The target is an Rrf2 family transcriptional regulator from a Planctomycetota bacterium.

Target sequence: MSNGLFPQTVEYALRLMAHLAVAGRNGSLPSQDLAEATDIPLAYVSKVLRKLVVAGLLESQRGHGGGFRLAKSPSRISFAAIMEAVGYEPEPRACAFGQERCDSENPCLLHPAYAALKERFADWARNTTLTDVRRGTSGRYIL

Starting minibinder: MKLTRKERRRRIRKVLKKFFKEIFKEAIEELIKRGIKPTKKDLKELKKLVKEEFKKMFDILLAN

Structure prediction before any mutation:
């Protein structure tokens, strides 16, 4: 399990949604195609896609070989919304640096730096949408 | 005029490098504000974390 700023489930969700934003513009994509395109195990893909459908970010298509498509315009789907859909919760007192020191009374020495990084990534996620992914060359900080 | 895939990757890398350089600096300033002087080892670990997150975001933004 990664001790980075994003849990693996969040990373998988962002990769799946980013791929759908680009490759799925004309229709739905089945979970098997999504797993192959993203190199994510199919079992994980299925679980993540279900959470994204429950959150109203994806639509599931009925029928044989059914697939998934964006339920909203890419401009209305932020990275923060995707993270929330899969249960992202910032770790309140977790030590990113693995030193024996952190308990409820004694946060680690570098905790303020880690907290600042997490807040800036959260702000970035709130301000980044799937339109930024599709336009990679014309987004707010690209071109 | 449309950018090539190579040009798009270059621009995204440049923007992300600037973003991650800024947040690394801000993280260090937060320690300094609190009278905490990070060791060389602490800075190395913080840089490693930032680099790993840079790569993840770059890959996500170029997921096509």
């Amino acid at each position: 399990m990664s001790n980075g700023l994003f849990p693996q489930t969040v990373e998988y969700a962002l990769r799946l949604m980013a791929h759908l934003a680009v490759a799925g513009r004309n229709g739905s994509l089945p979970s098997q195609d999504l797993a192959e395109a993203t190199d994510i195990p199919l079992a994980y893909v299925s679980k993540v896609l279900r959470k994204l459908v429950v959150a109203g970010l994806l639509e599931s298509q009925r029928g044989h070989g059914g697939g998934f498509r964006l339920a909203k315009s890419p401009s209305r789907i932020s990275f923060a919304a995707i993270m929330e859909a899969v249960g992202y919760e910032p770790e309140p007192r977790a030590c990113a640096f693995g030193q024996e020191r952190c308990d409820s009374e004694n946060p680690c020495l570098l905790h303020p730096a880690y907290a600042a990084l997490k807040e800036r990534f959260a702000d970035w996620a709130r301000n980044t949408t799937l339109t930024d992914v599709r336009r990679g060359t014309s987004g707010r900080y690209i071109l | 005029m449309k950018l090539t895939r190579k040009e798009r990757r270059r621009r995204i890398r440049k923007v992300l490098k600037k973003f991650f350089k800024e947040i690394f600096k801000e993280a260090i300033e937060e320690l300094i504000k609190r009278g905490i002087k990070p060791t060389k080892k602490d800075l190395k670990e913080l840089k490693k974390l930032v680099k790993e997150e840079f790569k993840k975001m770059f890959d996500i933004l170029l997921a096509n």

All structures and rankings here are computed predictions, not laboratory measurements.

## Mutant 1

R11Q, F19W and D42S change binder residues that touch, respectively, the target's Leu143, its Phe121 and Trp124, and its Leu110. The mutant ranks far lower than the starting design. It cannot be placed reliably on the target, so there are no new contacts to read. Tryptophan may be too bulky beside the two target rings, but any of the three mutations could be responsible.

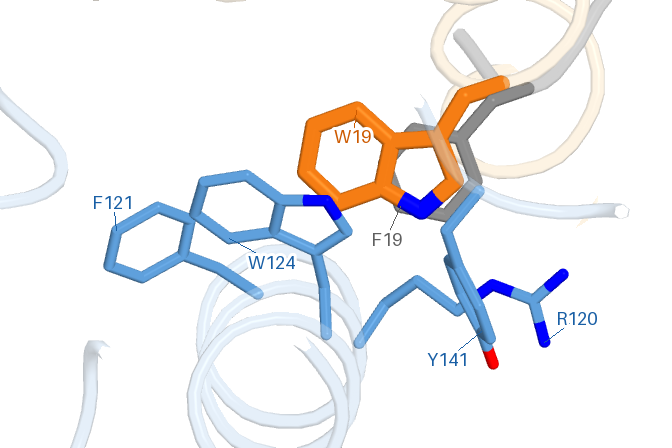
F19W, with the old side chain in gray, the new one in orange, and target Arg120, Phe121, Trp124 and Tyr141 in blue. In every panel, a dashed line is a polar contact in that particular model; some don't hold up in repeat predictions, and the text doesn't count them.

## Mutant 2

I12M replaces a residue lying against target Gly136, L31D a leucine against target Leu110, Pro112 and Ala113, and E45N a glutamate grazing target Phe97. Against the start, this ranks far lower. Again the predicted arrangement is uncertain. A carboxylate on a nonpolar patch is a plausible cause, since it would give up water with little in return, though L31D is not isolated.

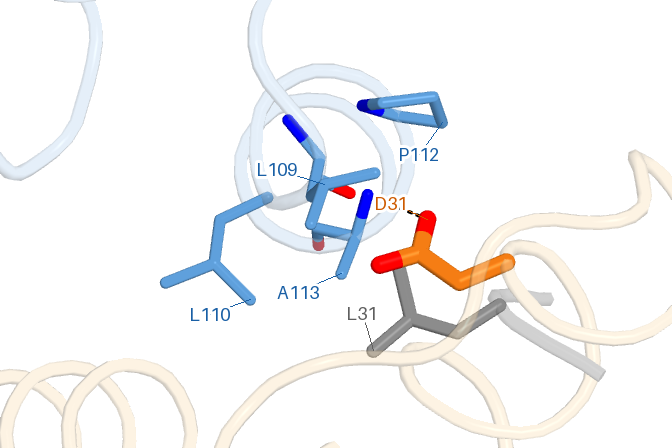
L31D beside target Leu109, Leu110, Pro112 and Ala113.

## Mutant 3

The mutations are V15S, L49I and E53N. Binder Val15 touches target Tyr141, while binder Leu49 and Glu53 share target Gly4 and Leu5 and reach target Tyr114 and Phe121, respectively. The mutant ranks higher and becomes the best design so far.

The new Ser15 hydrogen-bonds to the target backbone at Tyr141 and Ile142. Binder Ile49 meets target Phe97 and Tyr114, and binder Asn53 keeps target Phe121. The backbone of binder Ala63 also gains a hydrogen bond to target His19. The added bonds may help, as may removing a charge from nonpolar surroundings, but the credit cannot be divided.

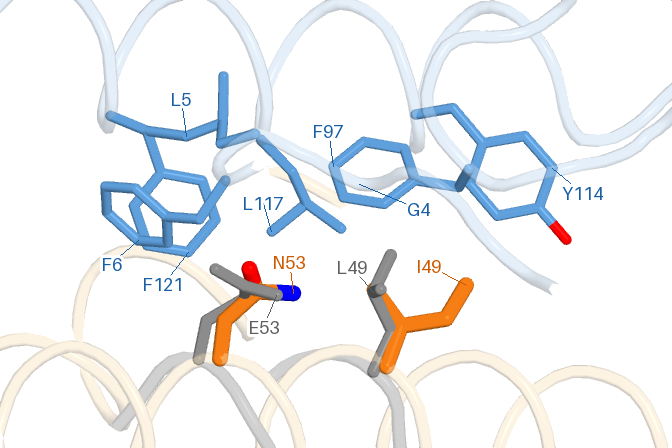
E53N and L49I with target Gly4, Leu5, Phe97, Tyr114 and Phe121.

## Mutant 4

In the binder's first helix, L16F enlarges a leucine with no consistent target contact, and I23A trims an isoleucine touching target Leu117, Arg120 and Phe121. The pair ranks lower than the best design so far. The phenylalanine reaches target Ile142, the alanine keeps only target Arg120, and binder Ala63 loses its contacts with target Ala18, His19 and Val22. Either the added bulk or the lost packing could be the cost.

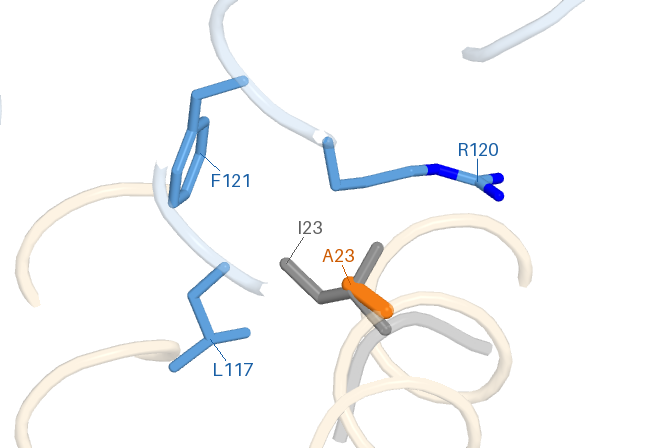
I23A with target Leu117, Arg120 and Phe121.

## Mutant 5

L16F now comes alone, replacing the same leucine that lacks a regular target partner. It also ranks lower. Binder Phe16 again reaches target Ile142, but binder Phe20 loses target Phe121, and binder Ala63 loses target Ala18 and His19. The ring may disturb how the helices seat, and could account for the previous drop without any harm from I23A.

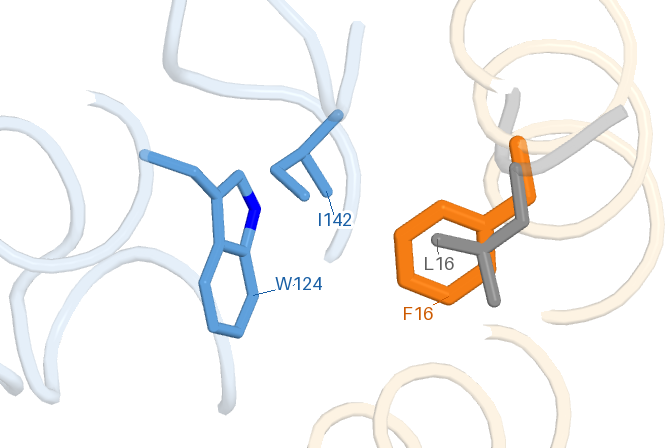
L16F near target Trp124 and Ile142.

## Mutant 6

L61M, near the end of the binder's second helix, replaces a leucine touching target Phe79, Ser138 and Ile142. This single mutation ranks higher and is kept. The methionine retains target Phe79 and trades the other two partners for target Val133. Its flexible, unbranched chain probably fits this nonpolar spot more easily.

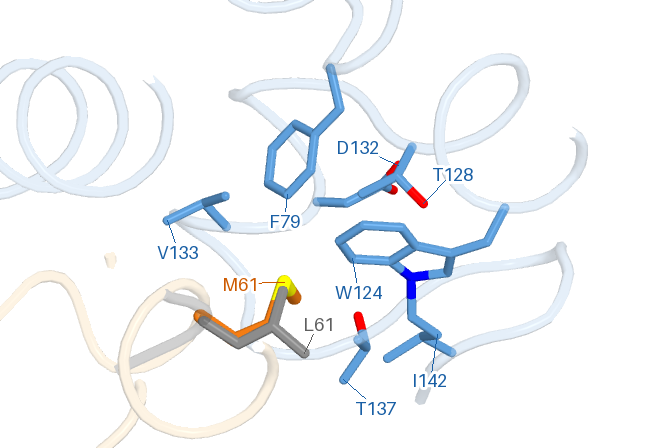
L61M among target Phe79, Trp124, Val133 and Ile142.

## Mutant 7

I36V shortens a binder loop residue that brushes target Leu109 and Pro112, and D42V replaces an aspartate resting on target Leu110. The result ranks lower than the best design so far. Binder Val36 settles against target Leu109, while binder Val42 only skims target Leu109 and Leu110. Farther off, binder Phe20 and Ile23 both lose target Phe121, so changes around the turn may carry along the helices.

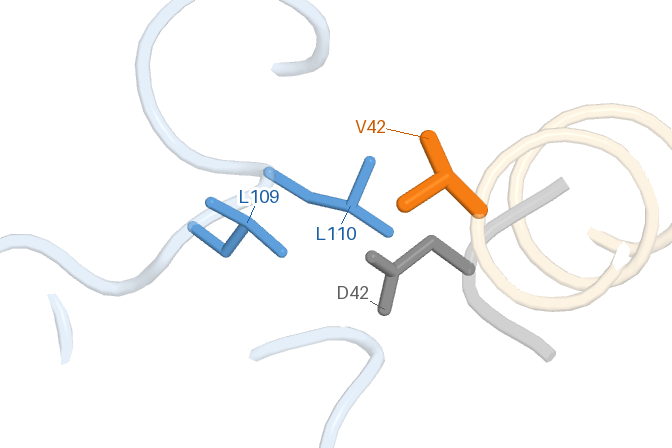
D42V beside target Leu109 and Leu110.

## Mutant 8

A27M lengthens a residue facing target Ala113 and Leu117, and M57L changes one facing target Phe121 and Trp124. Together they rank higher, and both are carried forward. Binder Met27 keeps the same partners, and binder Leu57 adds target Phe6. Fuller nonpolar packing is a likely reason, although neither mutation is tested alone.

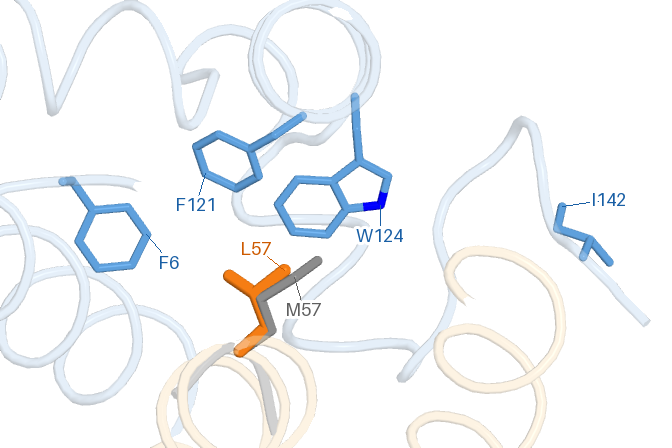
M57L with target Phe6, Phe121 and Trp124.

## Mutant 9

L31S puts a small polar side chain where binder Leu31 covers target Leu110, Pro112 and Ala113. The mutant ranks far lower. Serine makes only glancing contact with target Leu109 and Ala113. With no other mutation present, the loss belongs to this position, which seems to need a sizeable hydrophobic group to cover the patch.

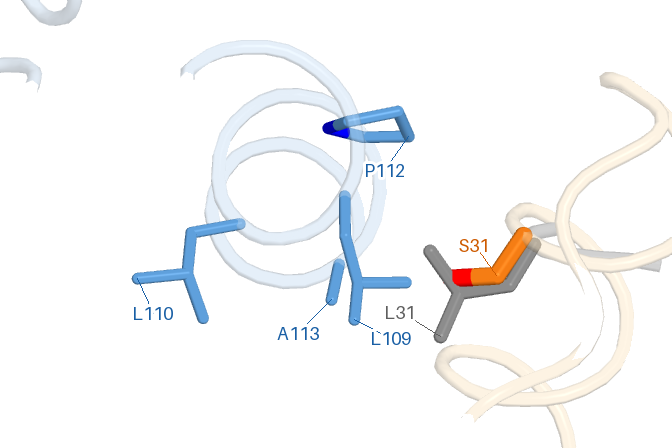
L31S against target Leu109, Leu110, Pro112 and Ala113.

## Mutant 10

K18I changes a lysine lying on target Tyr141, and I60V shortens an isoleucine touching target Phe6, Leu14, Arg15 and Phe79. The ranking is essentially unchanged, and neither is kept. Binder Ile18 still meets the tyrosine, and binder Val60 loses only target Phe6. Most of the packing survives, which may explain the tolerance.

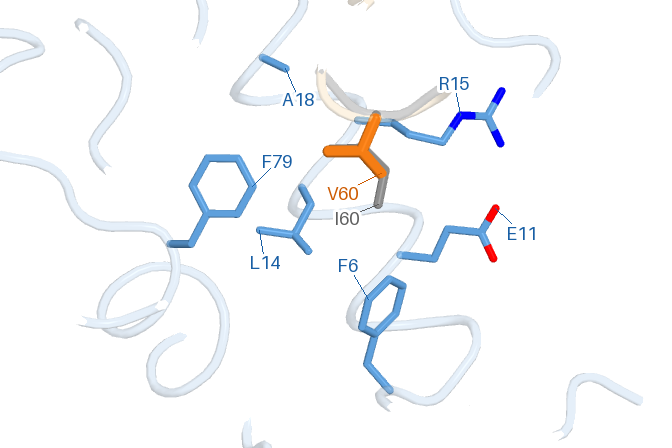
I60V with target Phe6, Leu14, Arg15 and Phe79.

## Mutant 11

This mutant combines L31N, E45D and L57I. Binder Leu31 covers the patch around target Pro112, binder Glu45 grazes target Leu110 and Tyr114, and binder Leu57 contacts target Phe6, Phe121 and Trp124. It ranks far lower than the best design so far.

The new Asn31 hydrogen-bonds to the backbone of target Leu109, the new Asp45 forms a salt bridge with target Arg101, and the new Ile57 loses target Phe6. The polar gains apparently cannot repay the lost nonpolar packing, consistent with L31S.

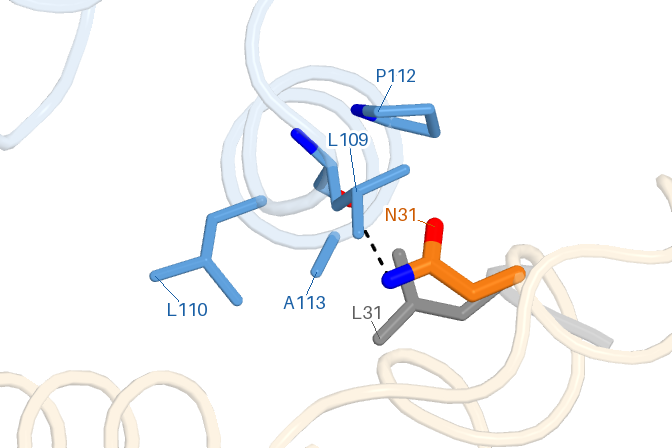
L31N beside target Leu109, Leu110, Pro112 and Ala113.

## Mutant 12

S15W, E22F and M27W add three aromatics to the binder's first helix. The old serine lightly touches target Thr137, Ser138 and Leu143, the glutamate grazes target Tyr141, and the methionine rests on target Ala113 and Leu117. The trio ranks far lower.

Each ring finds partners: binder Trp15 meets target Trp124, Ser138 and Ile142, binder Phe22 meets target Arg120, and binder Trp27 meets target Leu110 and Ala113. However, binder Arg8 loses its hydrogen bond to the backbone of target Arg134. The combined bulk may keep the helix from seating well.

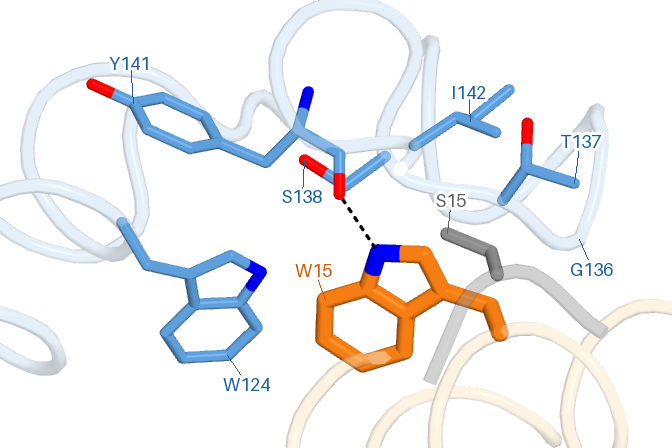
S15W among target Trp124, Ser138, Tyr141 and Ile142.

## Mutant 13

L16K replaces a leucine just reaching target Trp124, D42E extends the aspartate on target Leu110, and E45S shortens a glutamate brushing target Leu110 and Tyr114. This combination ranks far lower. The binder shifts, and its Arg8 and Arg11 lose hydrogen bonds to the target backbone. Binder Glu42 keeps target Leu110, but neither the lysine nor the serine has a lasting partner. A charge at the formerly nonpolar position 16 may unsettle the fit, though it is not isolated.

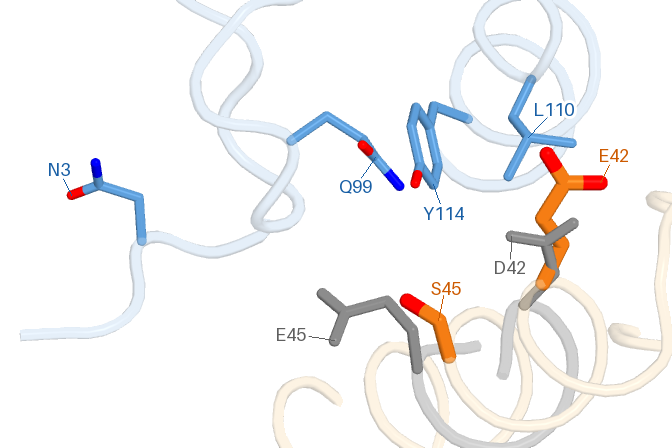
E45S and D42E with target Asn3, Gln99, Leu110 and Tyr114.

## Mutant 14

I23A returns, with R34N and N64H. Binder Ile23 now touches target Leu117 and Arg120, binder Arg34 lies on target Pro112, and binder Asn64 grazes target Ala37. Ranking higher, this becomes the best design so far.

The alanine keeps only target Arg120, and the other two positions keep their partners. Nearby, binder Phe19 gains target Phe121, and binder Phe20 gains target Leu5 and Leu117. A smaller residue 23 may let these rings approach. Those gains are absent from mutant 4, however, so any benefit may depend on the surrounding sequence or come from the other mutations.

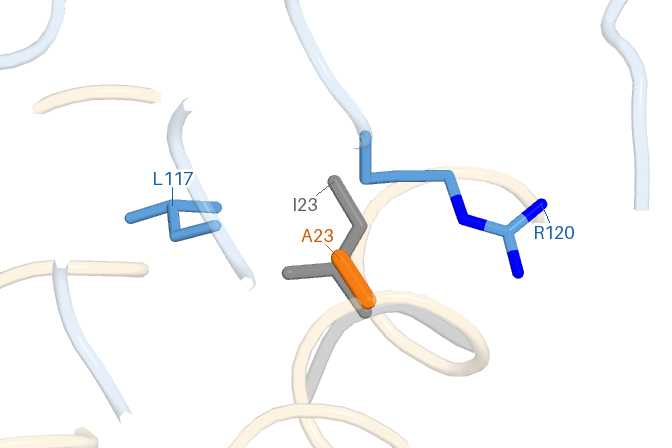
I23A beside target Leu117 and Arg120.

## Mutant 15

L3I changes a leucine near the binder's N terminus that leans on target Arg135. It ranks about level with the best design so far and is not adopted. Isoleucine makes the same contact, suggesting that branching matters little here.

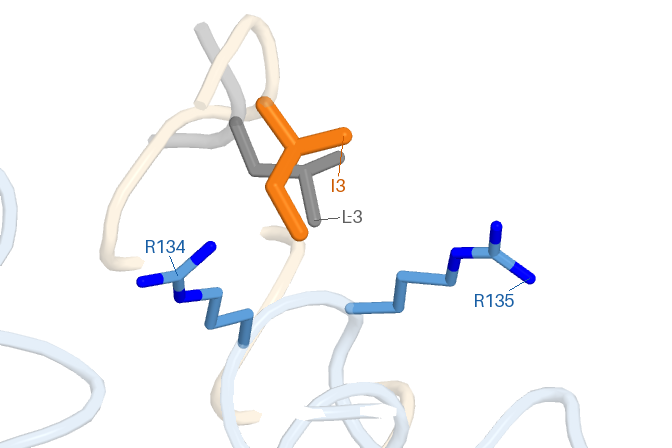
L3I near target Arg134 and Arg135.

## Mutant 16

E26D shortens a first-helix glutamate that lies along target Arg120 and forms a salt bridge with it. The ranking hardly moves, and glutamate stays. Aspartate loses the packing but preserves the salt bridge, so the extra length appears dispensable.

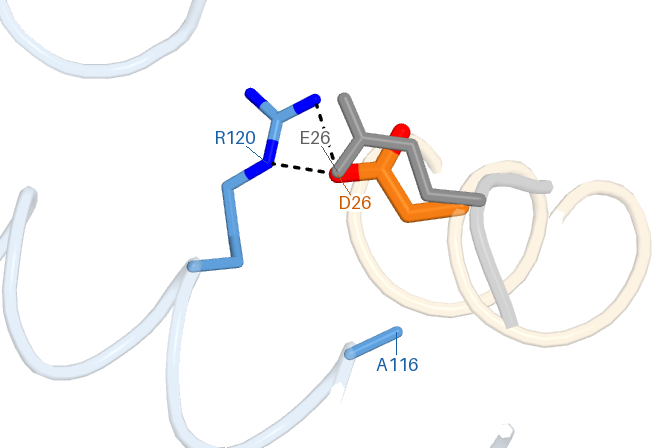
E26D with target Ala116 and Arg120.

## Mutant 17

E45K reverses the charge of a second-helix residue that now pairs with target Arg101 and touches target Leu110. The mutant ranks about the same and is set aside. Lysine loses the salt bridge and only brushes target Phe97 and Leu110. That ion pair probably contributes little, as is common where water competes for both charges.

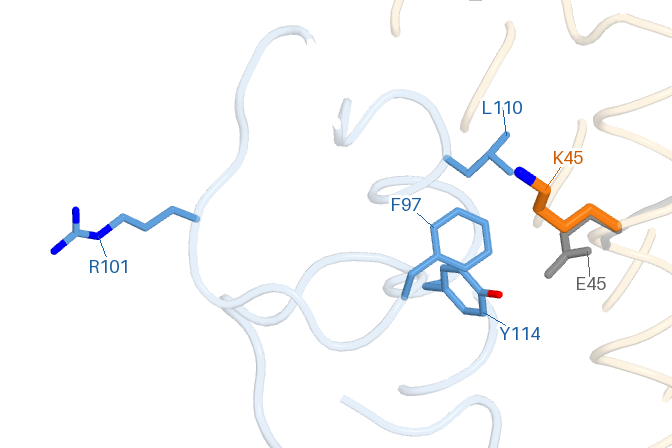
E45K with target Phe97, Arg101, Leu110 and Tyr114.

## Mutant 18

L3F changes the leucine on target Arg135, D42T the aspartate on target Leu110, and I60A the isoleucine on target Phe6, Leu14 and Phe79. The set ranks far lower. The phenylalanine keeps its partner, the threonine loosens its contact, and the alanine retains only target Leu14. Binder Met61 also loses target Val133. Alanine may leave a gap that valine largely fills, but position 42 could contribute too.

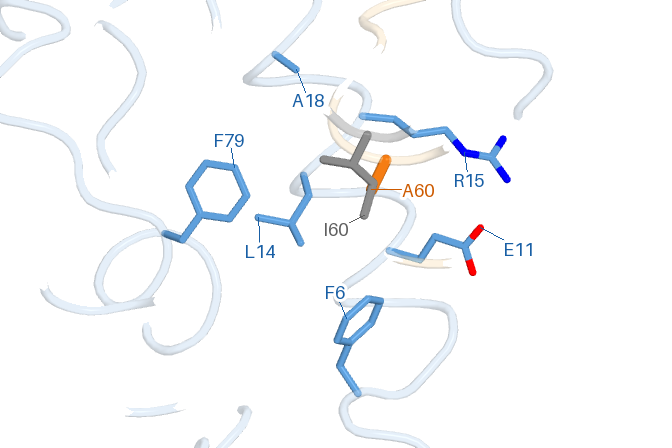
I60A with target Phe6, Leu14 and Phe79.

## The best design and what the predictions favor

Mutant 14 is the best overall, ranking far higher than the start with a confidently predicted interface. It carries V15S, I23A, A27M, R34N, L49I, E53N, M57L, L61M and N64H.

Final sequence: MKLTRKERRRRIRKSLKKFFKEAFKEMIEELIKNGIKPTKKDLKELKKIVKENFKKLFDIMLAH

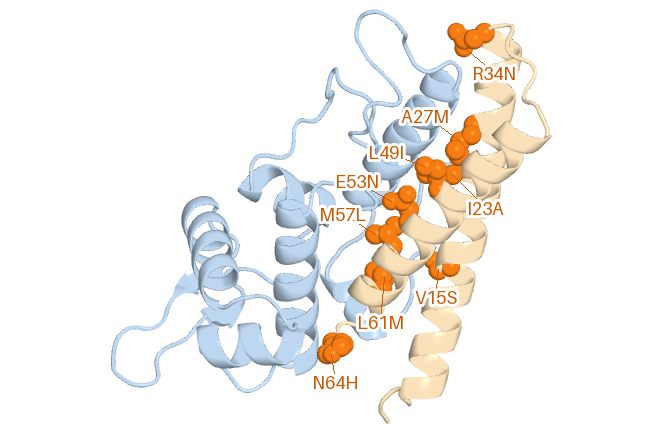
The final complex, with the target in pale blue, the binder in pale orange, and side chains that differ from the start as orange spheres.

The predictions favor two helices presenting a well-fitted hydrophobic face. The clearest requirement is binder Leu31 on target Leu110, Pro112 and Ala113: every mutant with a polar replacement ranks far lower. Binder Phe19 and Leu57 cover target Phe121 and Trp124, and binder Phe20 and Met27 meet target Leu117. Around target Phe79, binder position 60 accepts isoleucine or valine, and position 61 favors methionine over leucine.

Small residues at binder positions 15 and 23 and a neutral Asn53 belong to favored combinations, although their separate effects are unknown. Binder Arg8, Arg11 and Ser15 supply modelled hydrogen bonds to the backbone of the target's C-terminal stretch. There is latitude for isoleucine at binder position 3, either acid at 26 and either charge at 45.

The predictions disfavor phenylalanine at binder position 16. Less certainly, since these changes come only in combinations, they also argue against lysine at 16, replacing Asp42, cutting position 60 to alanine, and crowding the first helix with larger aromatics. Extra contacts are not expected to strengthen binding if they cost the existing fit.